Designing a minibinder for a Xanthomonas AlpA family protein

A phenylalanine sits in a loop of the target, an AlpA family phage regulatory protein from Xanthomonas. It shares the binding site with leucines, isoleucines and a scattering of polar and charged residues.

The target sequence is: MQQHDLITGSQAARIAGISRTQVGRLAASGDFPAAVKFSARIILWNRVEVQAWADWHREQDAPDPVDDE

The starting binder, 84 residues long, is: SPEAIAEEVARLIYNLVDEFEEFKERGGRDDGPVLRALERLRRELESASESSKRDAKAVLRFLIEHAKPRLRRAFQAVLDELEQ

Here is the predicted structure of the unmutated complex.
């Protein structure tokens, strides 16, 4: 059985370093981890997948200083 | 209304997930906000539809997998109440 750490779209945005609006747009276009849809009202993300996406995009383009980490 | 209750349950589920993540980001120290969010959700579920209860149960099962013993017991108690 896979263990999953679920997060909201707001938290996905924070981890990924993008806006909540971008999470929605990128997920809709297939450029972000797919949402875990429990129902029409409850849409969450897998933290592991979001972290992997974030790590990949940081490695591709990481021009910002990391002074706040 | 039934629709308003379902919307409120959804908001409370999202708030619980947010509070749990913030709790973990702060090093797992003060679980008070998580417990308060859980109690608000539990109360709203008393008048909620079966589909809203199903949503809450599914989310609680996932949260339990990553909870420390005290929160794990609290989440399990609500899950047990919903499963009757």
């Amino acid at each position: 059985m896979q263990q999953h750490d679920l997060i909201t779209g707001s938290q996905a945005a924070r981890i990924a370093g993008i806006s909540r609006t971008q999470v929605g747009r990128l997920a809709a276009s297939g450029d972000f981890p797919a949402a875990v849809k429990f129902s029409a009202r409850i849409i969450l993300w897998n933290r592991v997948e979001v972290q992997a996406w974030a790590d990949w995009h940081r490695e591709q383009d990481a021009p910002d200083p990391v002074d706040d980490e | 209304s039934p629709e308003a209750i379902a919307e409120e349950v959804a908001r409370l589920i999202y708030n619980l997930v947010d509070e749990f993540e913030e709790f973990k980001e702060r090093g797992g120290r003060d679980d008070g906000p998580v417990l308060r969010a859980l109690e608000r959700l539990r109360r709203e579920l008393e008048s909620a539809s079966e589909s809203s209860k199903r949503d809450a149960k599914a989310v609680l099962r996932f949260l339990i997998e990553h909870a420390k013993p005290r929160l794990r017991r609290a989440f399990q108690a609500v899950l047990d109440e919903l499963e009757q």

Every structure and outcome here comes from computational prediction, with nothing measured in an assay.

The binder meets the target with two helices. From helix 1, Ala6, Ala10, Ile13, Tyr14 and Val17 lie along target Arg41, Ile42, Leu44, Thr8 and Ile7, while Glu21, Lys24 and Glu25 form salt bridges. From helix 3, Asp55, Ala58, Phe62 and His66 face the loops around target Phe38 and Leu6. Each step mutates the parent, meaning the best design so far, and is compared with it.

Problem 1. Suppose Asp18Gln is introduced into the binder. What happens to its binding?

Solution. Probably little, according to the prediction. Asp18, in helix 1, hydrogen bonds to target Thr8. The longer glutamine instead rests against target Gln11 and makes a backbone hydrogen bond there, apparently an even trade. The parent stays.

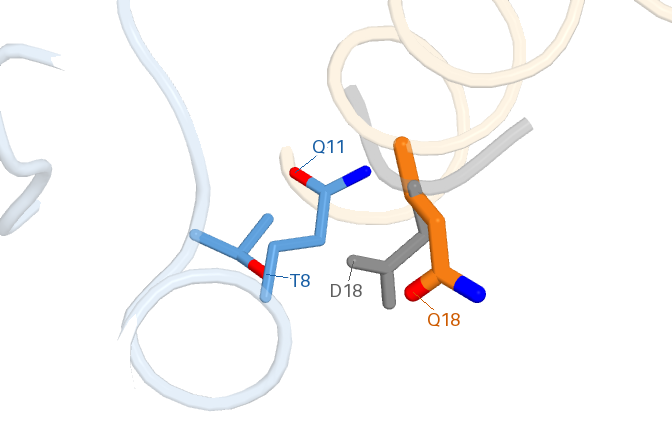
Asp18Gln beside target Thr8 and Gln11, with the old side chain gray, the new one orange and target residues blue. Throughout, dashed lines are the polar contacts of just the one model drawn; a bond that most other predictions lack is treated as absent in the text.

Problem 2. If Tyr14Asn is adopted, is it worth keeping?

Solution. No, predicted binding declines sharply. Binder Tyr14 lies against target Thr8, Ile42 and Leu44 and hydrogen bonds to the backbone of Arg41 and Ile43. With the small asparagine, the binder cannot be placed reliably, which suggests that this parent depends on the tyrosine's reach and bulk.

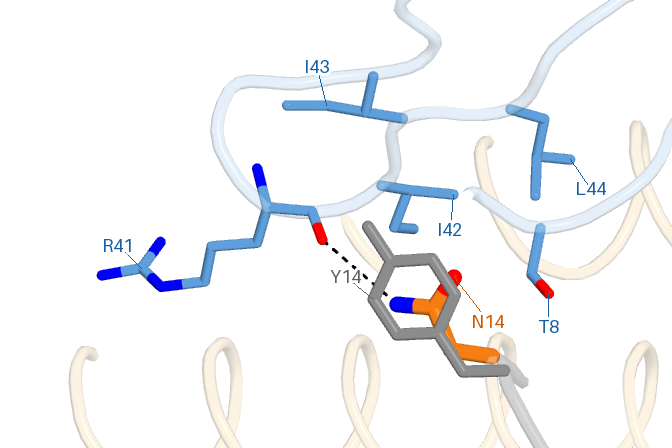
Tyr14Asn among target Thr8 and Arg41 through Leu44.

Problem 3. Which way does affinity move with Ala6Trp and Ala58Ser?

Solution. Downward in the prediction, so the pair is dropped. Ala6 in helix 1 touches target Arg41, and Ala58 in helix 3 touches target Phe38. The variant's placement is uncertain. A bulky tryptophan or a polar hydroxyl beside the target's ring could be responsible, but their effects cannot be separated.

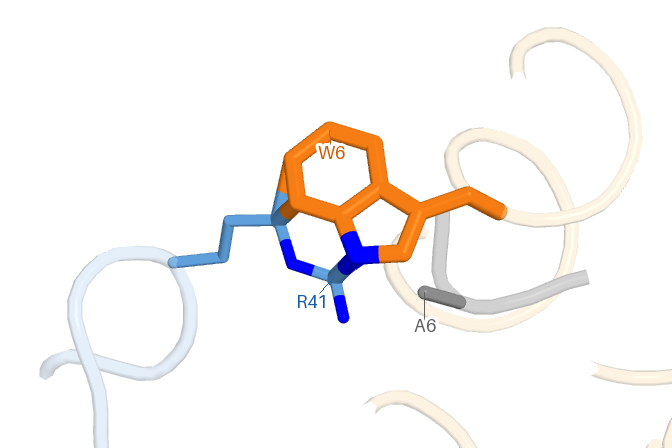
Ala6Trp beside target Arg41.

Problem 4. Suppose the binder takes Glu22Ala. How does binding respond?

Solution. Little change is expected, and the parent stays. Glu22, in helix 1, only grazes target Gln11 and Arg14, so there seems little to lose when alanine falls short of them.

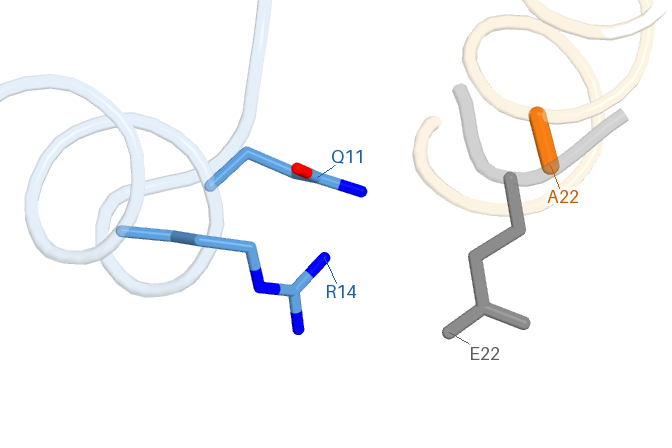
Glu22Ala near target Gln11 and Arg14.

Problem 5. Is Phe62Tyr worth keeping for binding purposes?

Solution. Yes, predicted binding improves greatly, and this variant becomes the parent. Phe62, in helix 3, sits against target His4, Leu6 and Phe38. Tyrosine keeps the Leu6 and Phe38 contacts and adds a hydrogen bond to the Leu6 backbone. Loops often leave backbone groups available for pairing, so a ring tipped with a hydroxyl plausibly suits both the hydrophobic side chains and the polar backbone. The gain comes even though the ring leaves target His4 and binder Glu21 no longer leans on target Gln11.

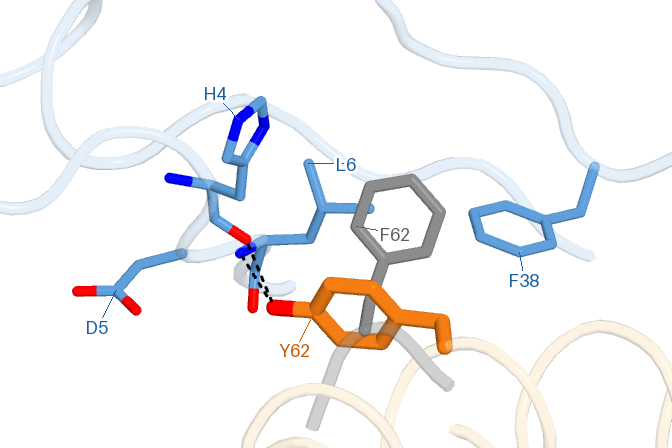
Phe62Tyr among target His4, Asp5, Leu6 and Phe38.

Problem 6. In which direction does Ala6Glu move affinity?

Solution. Predicted affinity stays put, as does the parent. Glutamate lies against target Arg41 just as alanine does, without forming a salt bridge to it. Elsewhere, binder Glu25 pairs with target Arg47, to no evident benefit.

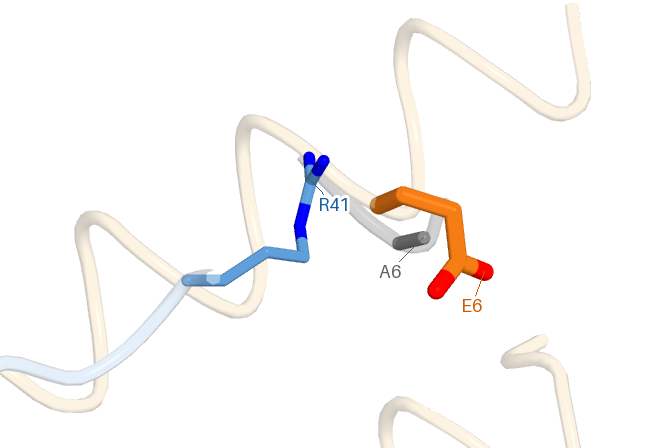
Ala6Glu beside target Arg41.

Problem 7. Suppose Glu25Tyr is introduced. What becomes of binding?

Solution. It is predicted to change very little. In this parent, Glu25 of helix 1 has no lasting contact with the target, whereas tyrosine rests on target Arg47. Aromatic rings often pack well against arginine, but the contact seems to add little here, and the mutation is left behind.

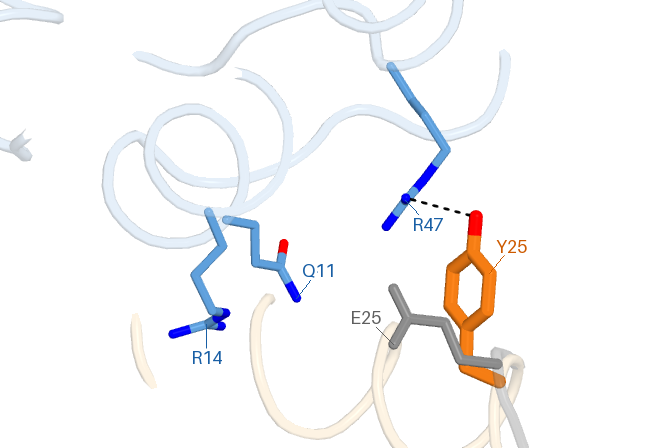
Glu25Tyr near target Gln11, Arg14 and Arg47.

Problem 8. If Tyr14Trp and Val17Tyr are adopted together, are they worth keeping?

Solution. No, computed binding falls steeply. In the parent, Tyr14 bonds to the backbone of target Arg41 and Ile43, and both it and Val17 touch target Thr8. The variant has no dependable docked position. Enlarging side chains one helical turn apart may crowd this surface, though neither mutation can be blamed alone.

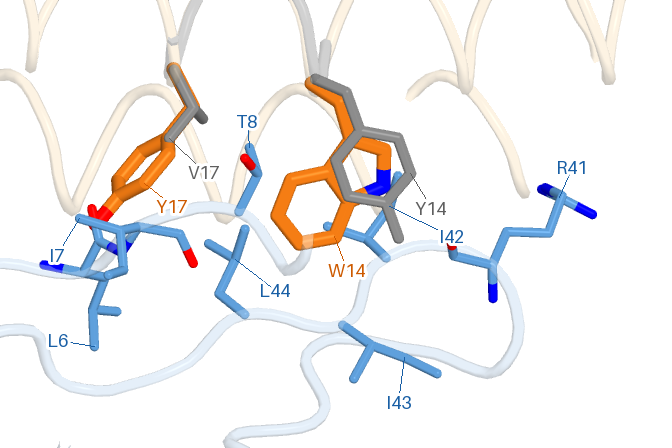
Tyr14Trp and Val17Tyr laid onto the parent's pose, with target Leu6 through Thr8 and Arg41 through Leu44.

Problem 9. Which way does affinity move with Glu21Asn and His66Asn?

Solution. Upward, by prediction, and both mutations join Tyr62 in the new parent. Binder Glu21 touches target Ile7 and forms a salt bridge with Arg47, but it also lies near the negative charge of target Asp5. Neutral Asn21 hydrogen bonds to the target's Leu6 backbone and to Gln11. In helix 3, His66 rests on target His4, while Asn66 only brushes Gln3, His4 and Asp5. Exchanging repulsion for hydrogen bonds is a plausible explanation, but the credit belongs to the pair.

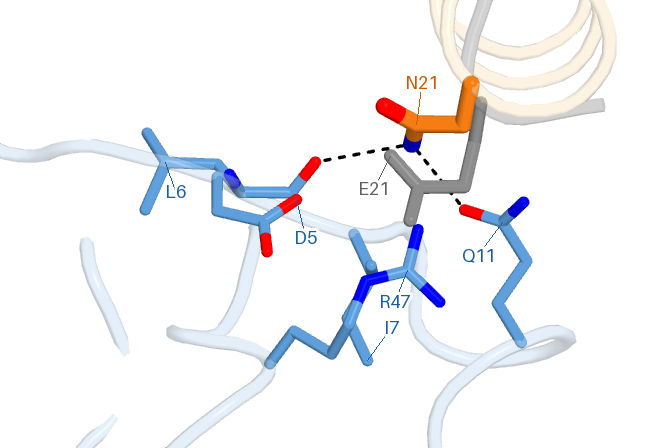
Glu21Asn among target Asp5, Leu6, Ile7, Gln11 and Arg47.

Problem 10. Suppose the binder takes Val59Tyr and Glu65His. What happens to binding?

Solution. It is predicted to weaken greatly, so the parent stays. In helix 3, Val59 touches target Phe38, and tyrosine reaches Leu44 as well. His65 loses the hydrogen bond that Glu65 makes to target Gln2. Hydrogen bonds also vanish from binder Asp18, Asn21 and Tyr62 to target Thr8, Gln11 and the Asp5 backbone, respectively. Such scattered losses suggest that the pair shifts how the binder sits.

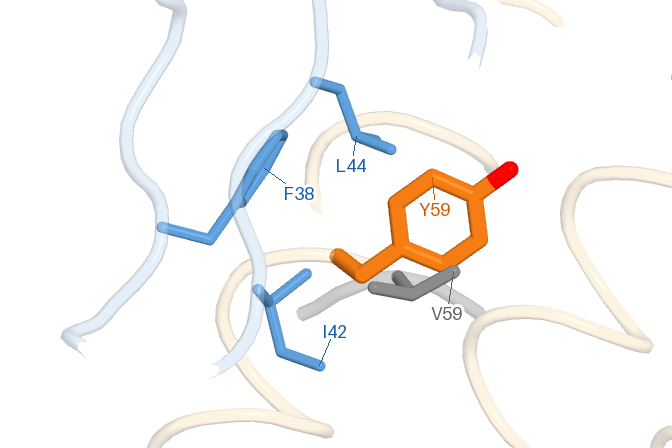
Val59Tyr beside target Phe38, Ile42 and Leu44.

Problem 11. If Tyr14Asn is made in the present parent, is it worth keeping?

Solution. Not especially, since predicted binding barely changes. Asparagine touches target Thr8 but gives up the tyrosine's contacts with Arg41 through Leu44. The same mutation is very costly in step 2. Since then the binder has gained Tyr62, Asn21 and Asn66, which together may hold it in place without Tyr14.

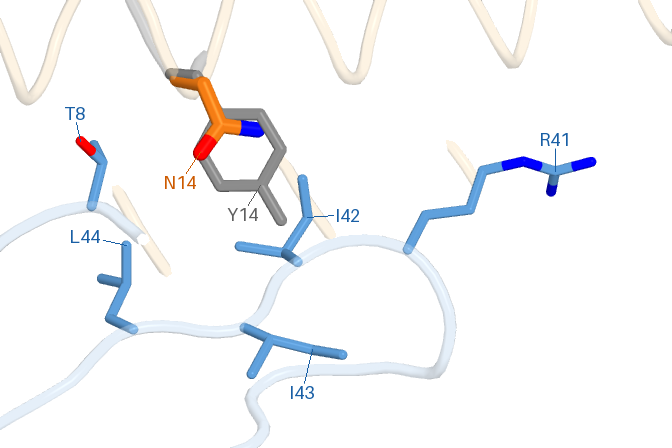
Tyr14Asn with target Thr8 and Arg41 through Leu44.

Problem 12. Where does affinity go with Ala6Ile?

Solution. Nowhere much in the prediction, and Ala6 remains. The alanine now only skims target Arg41, and isoleucine makes fuller contact. As with glutamate in step 6, a longer side chain here appears to bring no advantage.

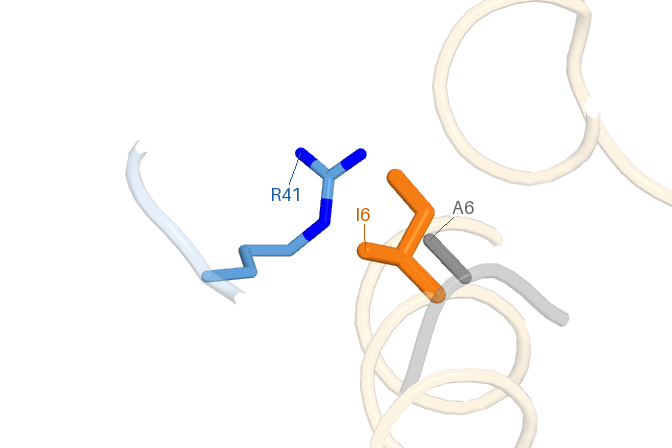
Ala6Ile beside target Arg41.

Problem 13. Suppose Lys24His and Ala58Tyr are introduced. How does binding fare?

Solution. It is expected to weaken, and neither is kept. His24 loses the lysine's salt bridge to target Asp5, while Tyr58 touches target Phe38 as alanine does. Binder Tyr62 gains contacts with target His4, but binder Glu25 parts from target Arg47. The cost could come from lost charge pairing, added bulk beside Phe38, or both.

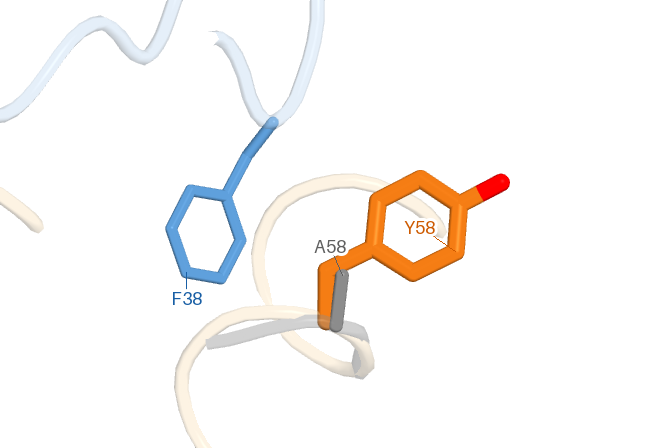
Ala58Tyr beside target Phe38.

Problem 14. Are Asn21Ala and Ala58Lys worth adopting together?

Solution. No, modelled binding declines. Ala21 cannot make the asparagine's hydrogen bonds to target Gln11 and the Leu6 backbone. Lys58 keeps contact with target Phe38 and bonds to its backbone. Binder Val17 gains contact with target Ile7, while binder Tyr62 loses its bond to the target's Asp5 backbone. The lost bonds may outweigh the gains, although neither mutation is tested alone.

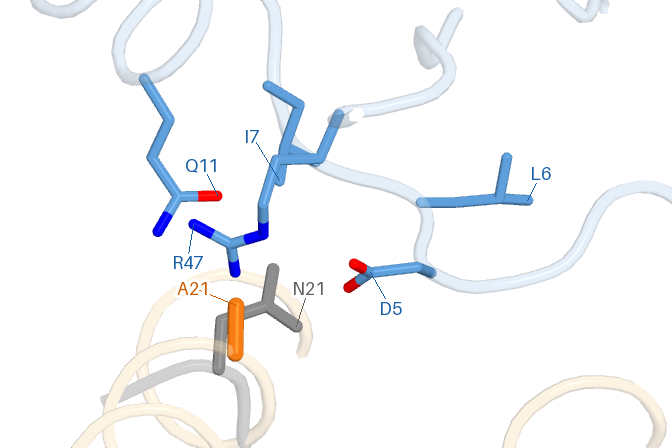
Asn21Ala among target Asp5, Leu6, Ile7, Gln11 and Arg47.

Problem 15. Which way does Glu25Asp move affinity?

Solution. Computed affinity holds level, and the parent stays. Aspartate is shorter but carries the same charge, and it preserves the salt bridge that Glu25 makes to target Arg47 in this parent.

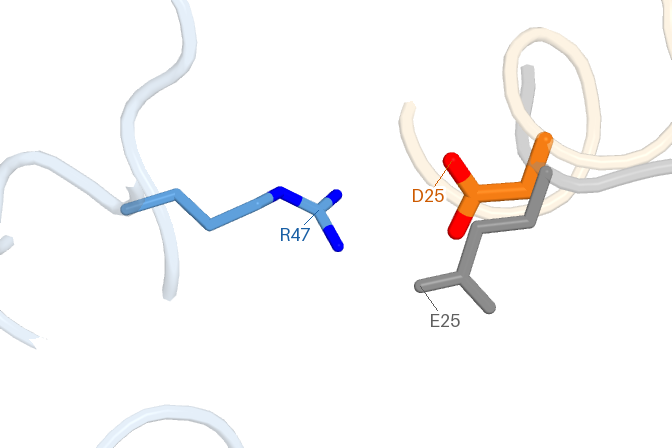
Glu25Asp beside target Arg47.

Problem 16. Suppose Tyr14Asn is combined with Ala58Leu. What happens to binding?

Solution. Hardly any change is predicted, so neither is carried forward. Asn14 again keeps only target Thr8, Leu58 takes over the alanine's contact with target Phe38, and binder Glu25 loses its salt bridge. Comparison with step 11 suggests that position 58 tolerates leucine, a hydrophobic partner for the ring.

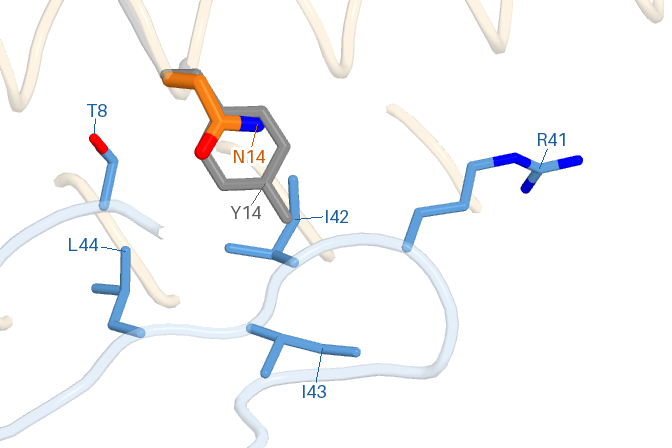
Tyr14Asn near target Thr8 and Arg41 through Leu44.

Problem 17. If Asp18Ser and Asn66Gly are adopted, do they earn a place?

Solution. Not particularly, as predicted binding is about the same. Ser18 only grazes target Thr8 and Gln11, losing the aspartate's hydrogen bond to Thr8. Gly66 gives up faint contacts with target Gln3 through Asp5, and binder Glu25 separates from target Arg47. This parent seems able to spare these interactions.

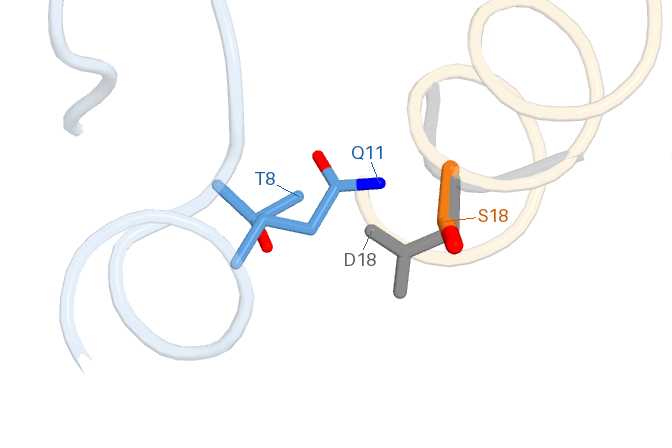
Asp18Ser beside target Thr8 and Gln11.

Problem 18. In which direction do Glu25Tyr and Ser51Asn take affinity?

Solution. Neither up nor down appreciably in the prediction, and the parent stays. Tyr25 replaces the salt bridge with packing against target Arg47 and hydrogen bonds to Asp5 and Arg47, perhaps an equal exchange. In helix 3, Asn51 loses the serine's slight touch on target Arg41.

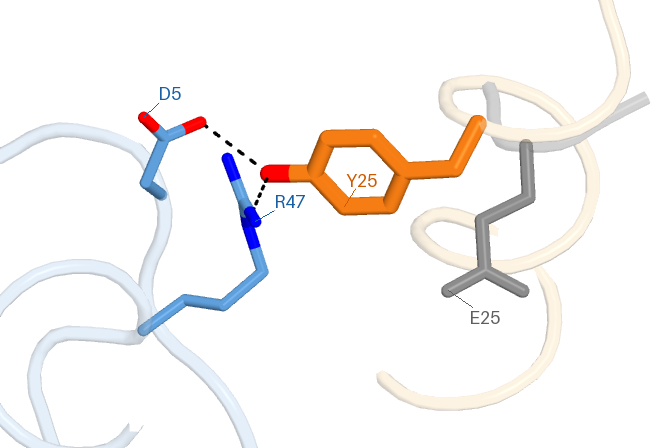
Glu25Tyr beside target Asp5 and Arg47.

Problem 19. Suppose Glu65Gln is introduced. How does binding respond?

Solution. Little change is expected, and Glu65 remains. Its hydrogen bond to target Gln2 fades to a glancing contact with glutamine. That bond therefore looks dispensable, which points toward Val59Tyr as the trouble in step 10 without proving it.

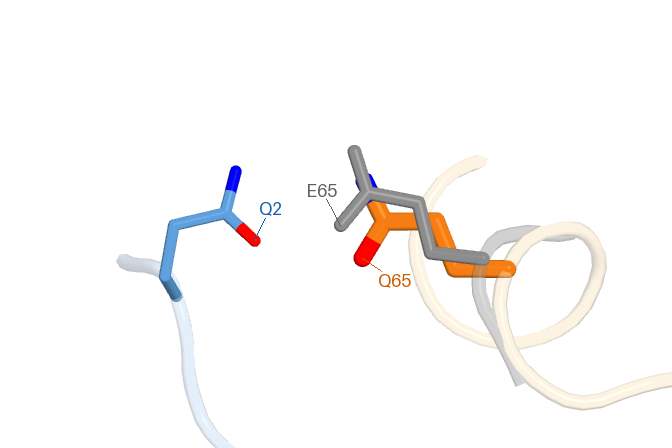
Glu65Gln beside target Gln2.

The best design overall is the parent from step 9. It carries Glu21Asn, Phe62Tyr and His66Asn, has a confidently modelled interface, and is predicted to bind far better than the start.

Its sequence is: SPEAIAEEVARLIYNLVDEFNEFKERGGRDDGPVLRALERLRRELESASESSKRDAKAVLRYLIENAKPRLRRAFQAVLDELEQ

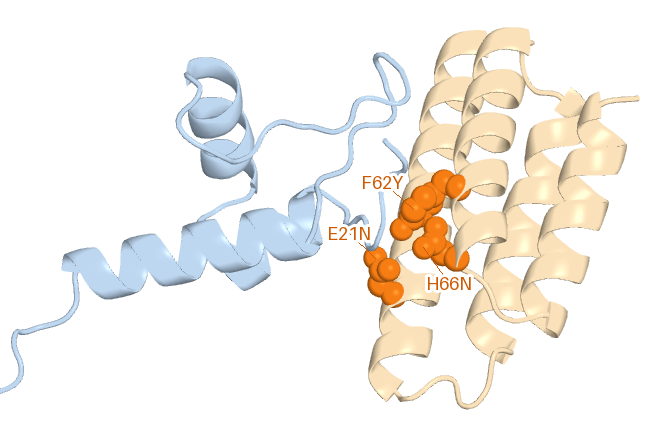
The whole final complex, with the target pale blue, the binder pale orange and the side chains that differ from the start as orange spheres.

The predictions most clearly favor tyrosine at binder position 62, its ring against target Leu6 and Phe38 and its hydroxyl within reach of the Asp5 and Leu6 backbone. They also favor asparagines at 21 and 66, taken together, with the neutral Asn21 making hydrogen bonds near acidic target Asp5. Along helix 1, Ala10, Ile13, Tyr14 and Val17 supply packing against target Arg41, Ile42, Leu44 and Thr8, and Asp55 of helix 3 bonds to target Ser39. Tyrosine is the safest choice at 14, since asparagine is tolerated only in the improved binder.

Facing target Phe38, the predictions favor modest hydrophobic side chains: alanine or leucine at 58 and valine at 59. Binder Lys24 is worth retaining opposite target Asp5. The changes to avoid, each seen only as part of a pair, are larger aromatics at 14 and 17, tyrosine at 59, tryptophan at 6, alanine at 21, histidine at 24 or 65, and serine, tyrosine or lysine at 58. The other substitutions tried at binder positions 6, 18, 22, 25, 51 and 65 leave predicted binding about level, even when they add a contact.